Q: The target is the bacterial nitrogen regulatory protein P-II: MDGLKLYTVKKVEIVVGGEHLKFVKTLLDDVRVSGYTIIPNVSGKGHSGFHEGHLMFNDVNTLVMVITVVPDTWVETILAGLAPLFERYSGVVFVSDVQVSRREYFGEDAKRTP

The starting nanobody, numbered sequentially along its chain, is: QVQLQESGGGLVQPGGSLRLSCAASGFTFVAFAMSWVRQAPGEGREWVSYIDVNGGTTYYADSVKGRFTIARDNVKNTLYLLMDSLKSDDTAVYYCARLYRPAGENPADEDFAVWGQGTQVTVSS

The predicted pose of the binder on its target:
Amino acid sequence: MDGLKLYTVKKVEIVVGGEHLKFVKTLLDDVRVSGYTIIPNVSGKGHSGFHEGHLMFNDVNTLVMVITVVPDTWVETILAGLAPLFERYSGVVFVSDVQVSRREYFGEDAKRTP
Amino acid sequence: QVQLQESGGGLVQPGGSLRLSCAASGFTFVAFAMSWVRQAPGEGREWVSYIDVNGGTTYYADSVKGRFTIARDNVKNTLYLLMDSLKSDDTAVYYCARLYRPAGENPADEDFAVWGQGTQVTVSS
């Protein structure tokens, strides 16, 4: 019995200062990602910032994490859209493979949000 | 507000040249592939050209290949169409269009997210 099939897509995790959340949301809305999760009030320690790397994310500003799951071919658009922000401000993007059981929930077939 | 504003159209003689511009605002221009699409009077829309996010990949309809050049300036948030060797068959309203994602040659209608108002190009003696 071949039960649940899994499909590989990309998880994109975007960590920025909270003042940049609107920029990220607007970009993802313009891309028409199927959805995203916002985790507000994230705390962390920057890797380069052990010498002053926590200063990459100012103590007076909270960090936010925005998570979206997209087809592989959409990652370039998201990264290109974030590049202008990261030229001026600290932030990081993690891209990883994840498996989903319902590929149609991600990408073009998921344009209508639940 | 997301906007695309075309300019540079006009009346030109056959064999002449024009440069169309499309100013983009209200979105992160560098993230999106762009196209030019034209519509002659009484006809449907005809895809003309496509340019990818970094400008490295371009495609052209056969009817304009070798005569038209698409370009983008990601610093000025502007898309261009350089039209050379214009013919009467090039007479149309030219629209700048933003895509949702890279689509390549002759994108499907559903790939187009935002349209400009159009600029008239008339090629006449």

A: Every structure and binding effect discussed here is computed rather than measured.

Q: Does Val30Ala+Glu110Arg in the nanobody compromise recognition of the target?

A: Yes, predicted recognition suffers, so the starting sequence remains the working design. The binder's Val30, in CDR1, rests against target Pro84, while its Glu110, in CDR3, has no stable partner. The variant cannot be placed reliably on the target, and either mutation could be responsible.

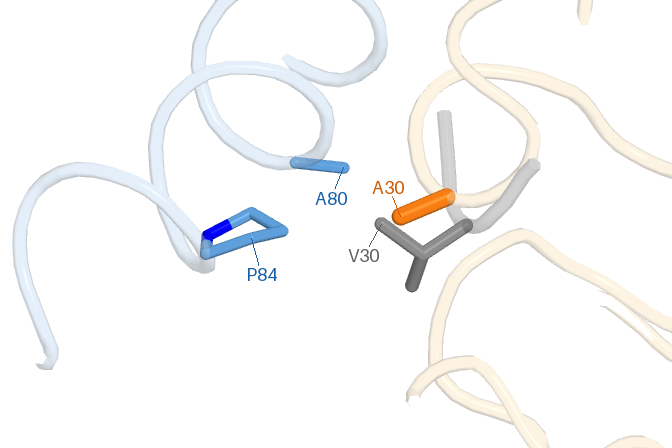
Val30Ala near target Ala80 and Pro84, with the old side chain gray, the new one orange and target residues blue. In every panel, a dashed line is a polar contact in that particular model; the text goes by what most predictions agree on, which may be fewer bonds.

Q: Does Val30Lys do anything to binding at all?

A: Yes, it weakens predicted binding. No convincing bound arrangement emerges, perhaps because a long, charged lysine is a poor substitute for compact valine against the nonpolar ring of target Pro84.

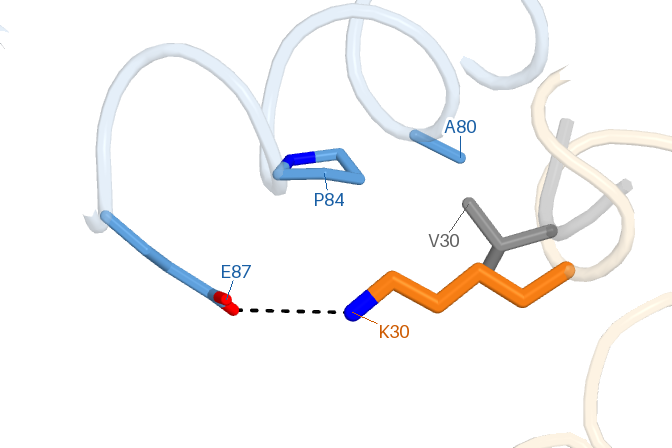
Val30Lys beside target Ala80, Pro84 and Glu87.

Q: Is it true that Thr28Ile would leave binding unaffected?

A: No, predicted binding rises sharply. Threonine at this CDR1 position touches only target Gly81, whereas isoleucine also reaches Phe23 and Leu27 on the target's helical surface. Trading a hydroxyl for more hydrocarbon probably lets it cover this hydrophobic patch. Thr28Ile joins the working design.

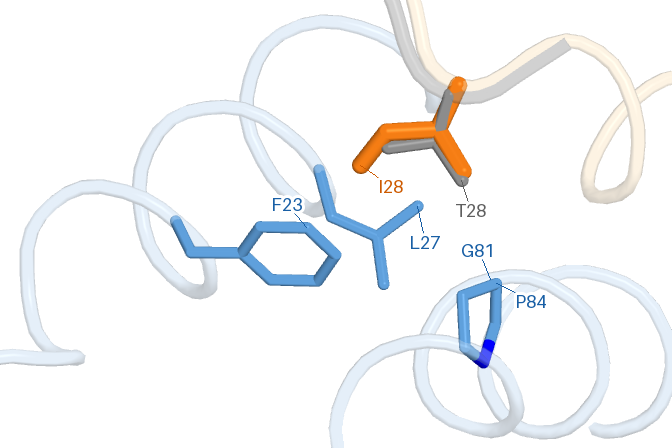
Thr28Ile among target Phe23, Leu27 and Gly81.

Q: Does Ala31Asn compromise recognition?

A: Yes, severely, according to the prediction. The binder's Ala31, in CDR1, hydrogen-bonds through its backbone to target Thr77, and with asparagine there is no dependable pose. A backbone bond requires a close approach, which may leave little room for a larger side chain.

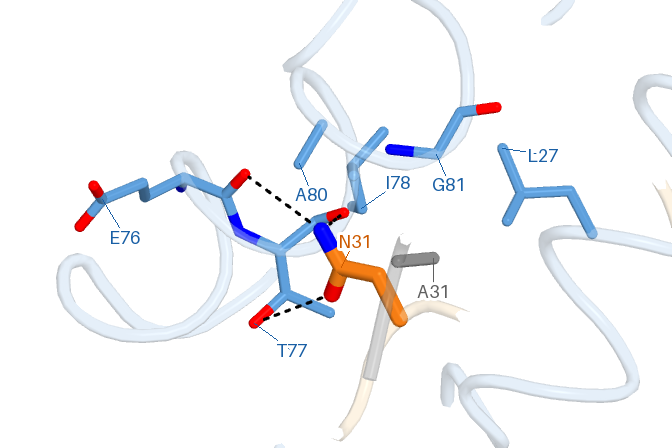
Ala31Asn near target Thr77, Ala80 and Gly81.

Q: Does Tyr100Leu+Glu110Tyr have any effect on binding?

A: Yes, modelled binding is much weaker. In CDR3, leucine still lies against target Arg32 but cannot make tyrosine's hydrogen bond to it, and position 110 stays unengaged. The binder's Arg98 also loses its hydrogen bond to target Asp30, and its Arg101 stops packing against target Val31. That points toward Tyr100Leu, though the pair does not isolate it.

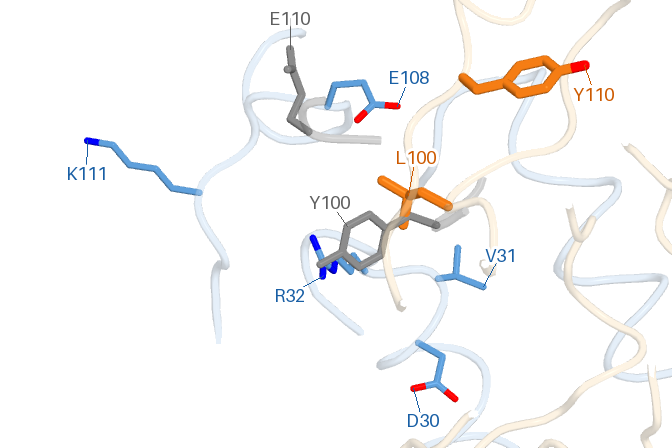
Tyr100Leu+Glu110Tyr with target Asp30, Val31 and Arg32.

Q: Would Ala33Pro leave binding as it is?

A: No, binding is expected to rise. Alanine at this CDR1 position has no lasting contact, and proline only grazes target Thr77. So light a touch explains little, but proline restricts the backbone and may steady the loop. The working design now carries Thr28Ile+Ala33Pro.

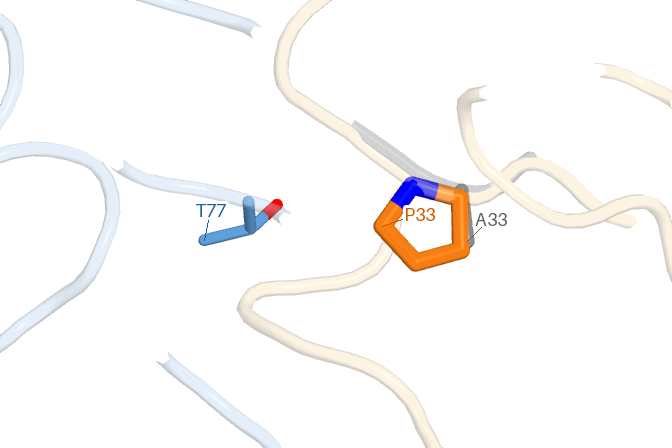
Ala33Pro beside target Thr77.

Q: Does Arg98Ala+Tyr100Lys impair recognition?

A: Yes, predicted recognition is badly impaired. In the working design, Arg98 hydrogen-bonds to the backbone of target Asp30, and Tyr100 engages target Arg32. The variant has no trustworthy pose. Alanine's side chain cannot hydrogen-bond, and lysine would bring positive charge toward an arginine, so both may contribute.

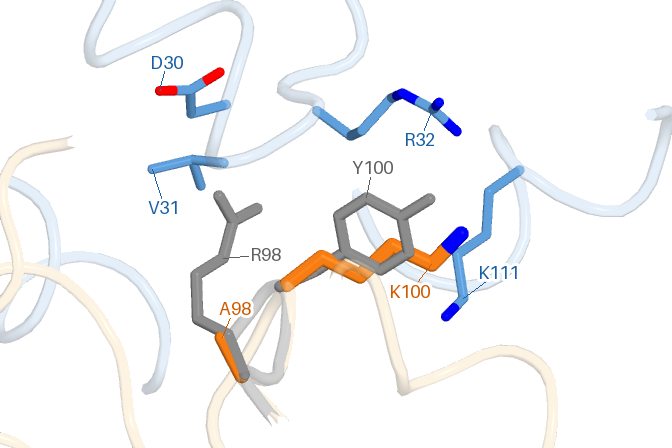
Arg98Ala+Tyr100Lys laid onto the earlier design's pose, with target Asp30, Val31 and Arg32.

Q: Does Ile28Val+Pro33Ser change binding at all?

A: Yes, it greatly weakens computed binding. The shorter valine keeps target Phe23 and Gly81 but misses Leu27, and serine gives up proline's light contact with target Thr77. In CDR2, Val53 loses target Ala80, while Asp52 no longer sits close to target Glu76. Shorter reach and a looser loop are both plausible causes.

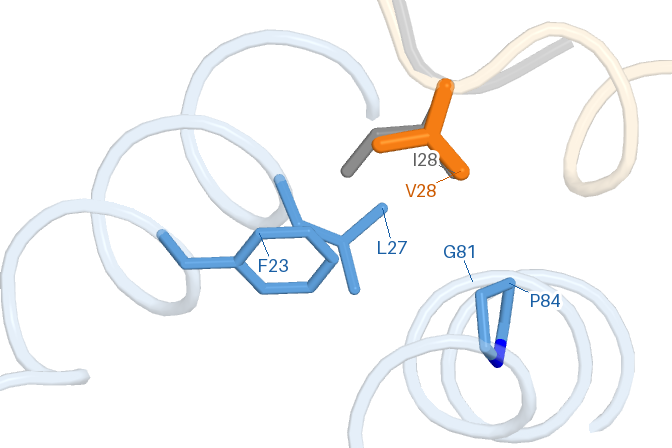
Ile28Val among target Phe23, Leu27 and Gly81.

Q: Is it true that Ile28Thr+Pro33Asp would make no difference?

A: No, predicted binding drops steeply, and the binder's placement becomes uncertain. Position 28 returns to the threonine that earlier fell short of target Phe23 and Leu27. Aspartate removes proline's constraint and adds negative charge near target Thr77, though its share of the loss is unknown.

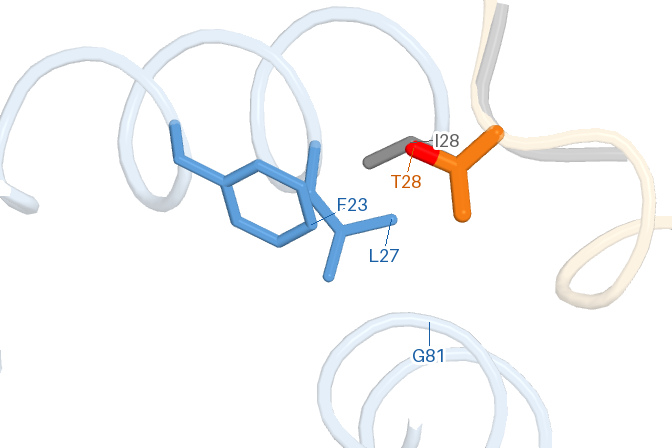
Ile28Thr with target Phe23, Leu27 and Gly81.

Q: Does Glu105Pro compromise recognition of the target?

A: No, predicted recognition is about the same. Neither glutamate nor proline at this CDR3 position holds a contact with the target, which may be why such different residues are tolerated. The working design keeps Glu105.

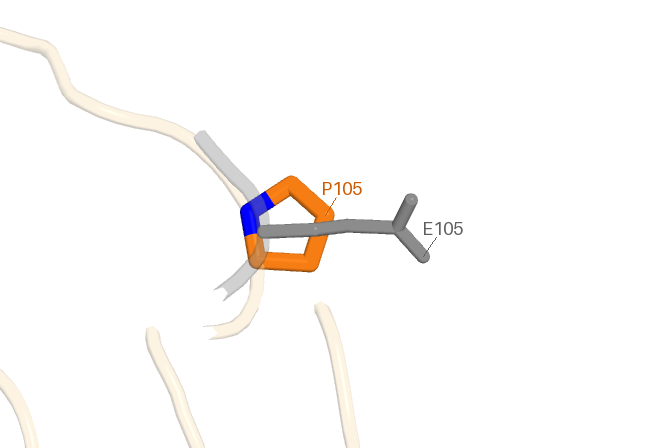
Glu105Pro, with no target residue close enough to draw.

Q: Does Val30Leu+Ala31Tyr do anything to binding?

A: Yes, it is predicted to weaken it greatly. Both mutations add bulk where CDR1 meets the target, position 30 at target Pro84 and position 31 at the backbone-mediated bond to target Thr77. No reliable complex emerges. Crowding is a reasonable guess, but it cannot be pinned on either residue.

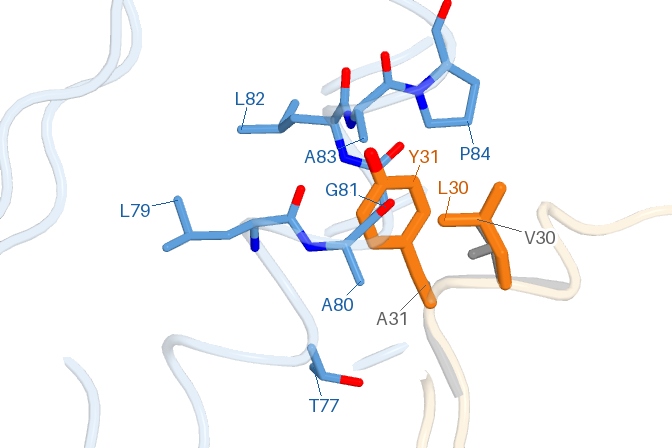
Val30Leu+Ala31Tyr laid onto the earlier design's pose, with target Thr77, Ala80, Gly81 and Pro84.

Q: Would Arg98Lys+Arg101Thr leave binding unaffected?

A: No, modelled binding falls a long way, leaving no credible pose. Besides the bond from Arg98 to target Asp30, the working design's CDR3 uses Arg101 to hydrogen-bond to the backbone of target Val31 and to lie against target Val31 and Trp74. Lysine keeps the charge but lacks arginine's flat array of hydrogen-bond donors, and threonine is much shorter. Either difference could matter.

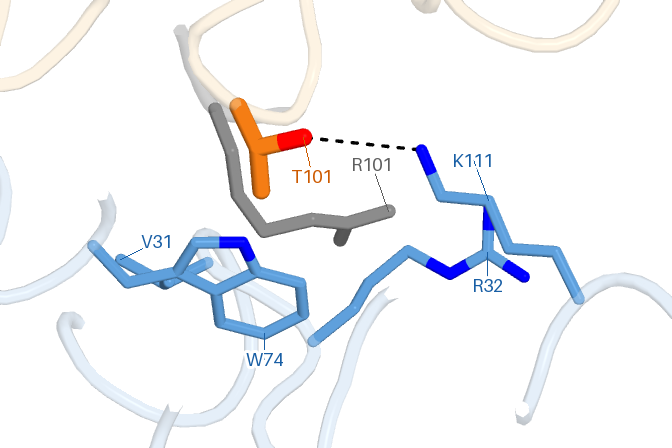
Arg101Thr near target Val31, Trp74 and Lys111.

Q: Does Tyr100Gly harm recognition?

A: Yes, predicted recognition is far poorer, with no well-defined bound position. Glycine removes both the ring and the hydroxyl with which tyrosine can engage target Arg32. It may also make CDR3 too flexible.

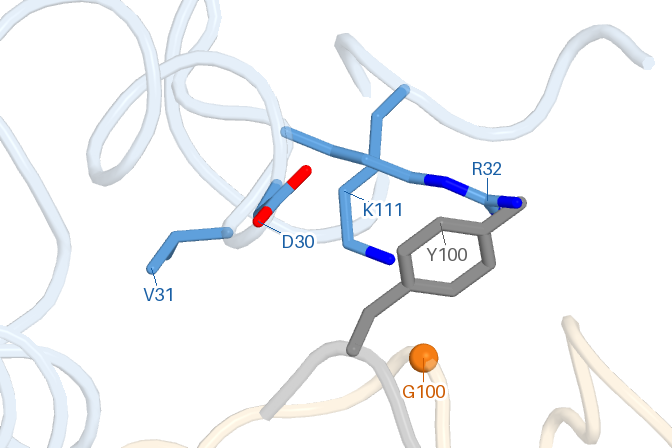
Tyr100Gly beside target Asp30, Val31 and Arg32.

Q: Does Tyr100His+Arg101Lys affect binding at all?

A: Yes, computed binding is much weaker. Histidine stays against target Arg32 and adds target Trp74, but its hydrogen bond goes to the backbone of target Val31 instead. Lysine loses target Val31, keeps Trp74 and forms a salt bridge with target Glu108. The binder's Pro102 gains target Thr73, while its Arg98 loses the bond to target Asp30. The new contacts apparently fail to make up for the original hydrogen bonds.

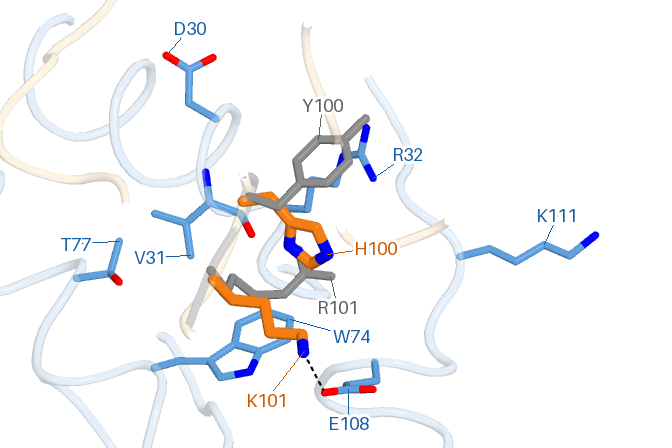
Tyr100His+Arg101Lys with target Val31, Arg32, Trp74 and Glu108.

Q: Is it true that Asp52Asn+Gly56Ser would leave binding unchanged?

A: No, predicted binding rises. In CDR2, Asp52 holds a negative charge close to target Glu76, whereas neutral asparagine just brushes that residue. Position 56 has no persistent contact before or after, and the binder's Pro102 now meets target Thr73. Relief of repulsion is a likely explanation, although neither mutation appears alone. Both enter the working design.

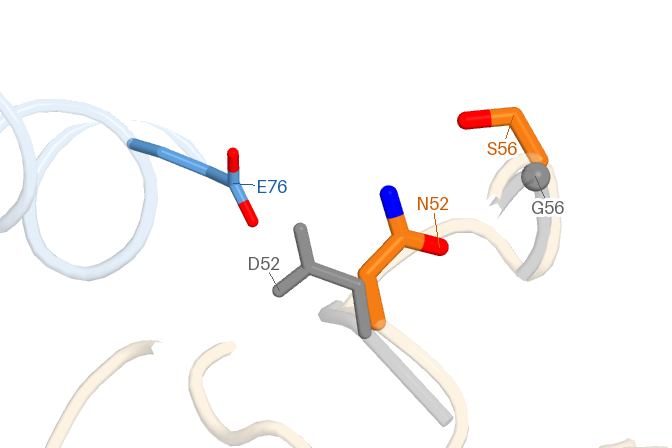
Asp52Asn+Gly56Ser with target Glu76.

Q: Does Arg98Ile compromise recognition?

A: Yes, the predicted loss is large, and no reliable pose remains. Isoleucine's side chain cannot donate the hydrogen bond that arginine makes to the backbone of target Asp30. As a single mutation, it suggests that the binder's Arg98 matters in its own right.

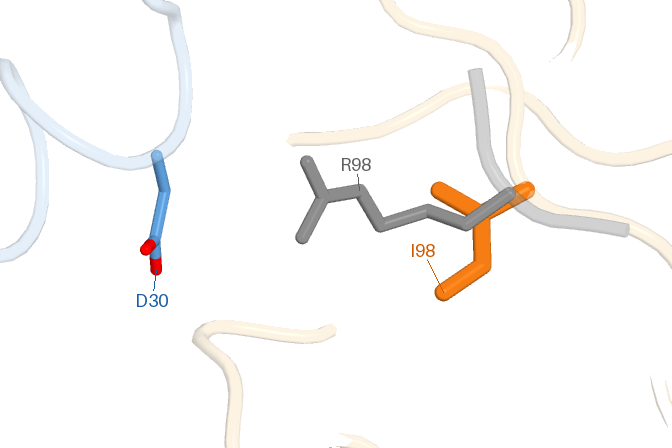
Arg98Ile beside target Asp30.

Q: Does Val30Ile+Pro33Gln do anything to binding?

A: Yes, it sharply weakens predicted binding. Isoleucine meets target Pro84 as valine does, and glutamine skims target Glu76 as well as Thr77. These similar contacts do not explain the drop. Losing proline's stiffness or enlarging position 30 might.

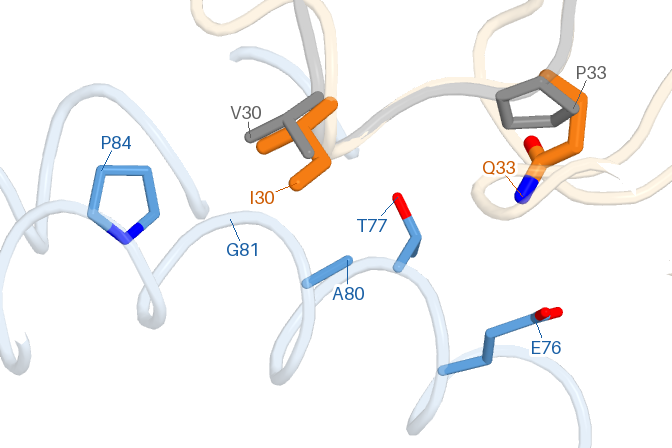
Val30Ile+Pro33Gln near target Glu76, Thr77 and Pro84.

Q: Which design comes out best overall?

A: The one carrying Thr28Ile+Ala33Pro+Asp52Asn+Gly56Ser, which has a confidently modelled interface and far better predicted binding than the start: QVQLQESGGGLVQPGGSLRLSCAASGFIFVAFPMSWVRQAPGEGREWVSYINVNGSTTYYADSVKGRFTIARDNVKNTLYLLMDSLKSDDTAVYYCARLYRPAGENPADEDFAVWGQGTQVTVSS

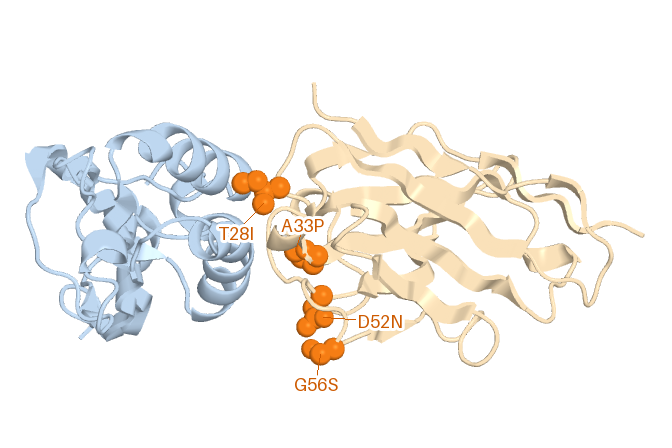
The whole final complex, with the target pale blue, the binder pale orange and side chains that differ from the start as orange spheres.

Q: What does this target want from a binder?

A: The predictions favor a close-fitting, hydrophobic CDR1. That means Ile28 reaching target Phe23, Leu27 and Gly81, compact Val30 on target Pro84, and small Ala31 with its backbone bonded to target Thr77. The binder's Phe32, never varied, lies against target Asp30, Val31 and Thr77, and proline is preferred at 33, possibly for rigidity.

In CDR2, they favor neutral Asn52 near target Glu76, at least when paired with Ser56 in the binder, while Val53 covers target Glu76 and Ala80. In CDR3, they favor arginines at 98 and 101 for the backbone of target Asp30 and Val31, and tyrosine at 100 for target Arg32.

They argue against shortening binder position 28, putting lysine at 30, enlarging 31 or replacing those CDR3 hydrogen-bonding residues, even with similar side chains that find new contacts.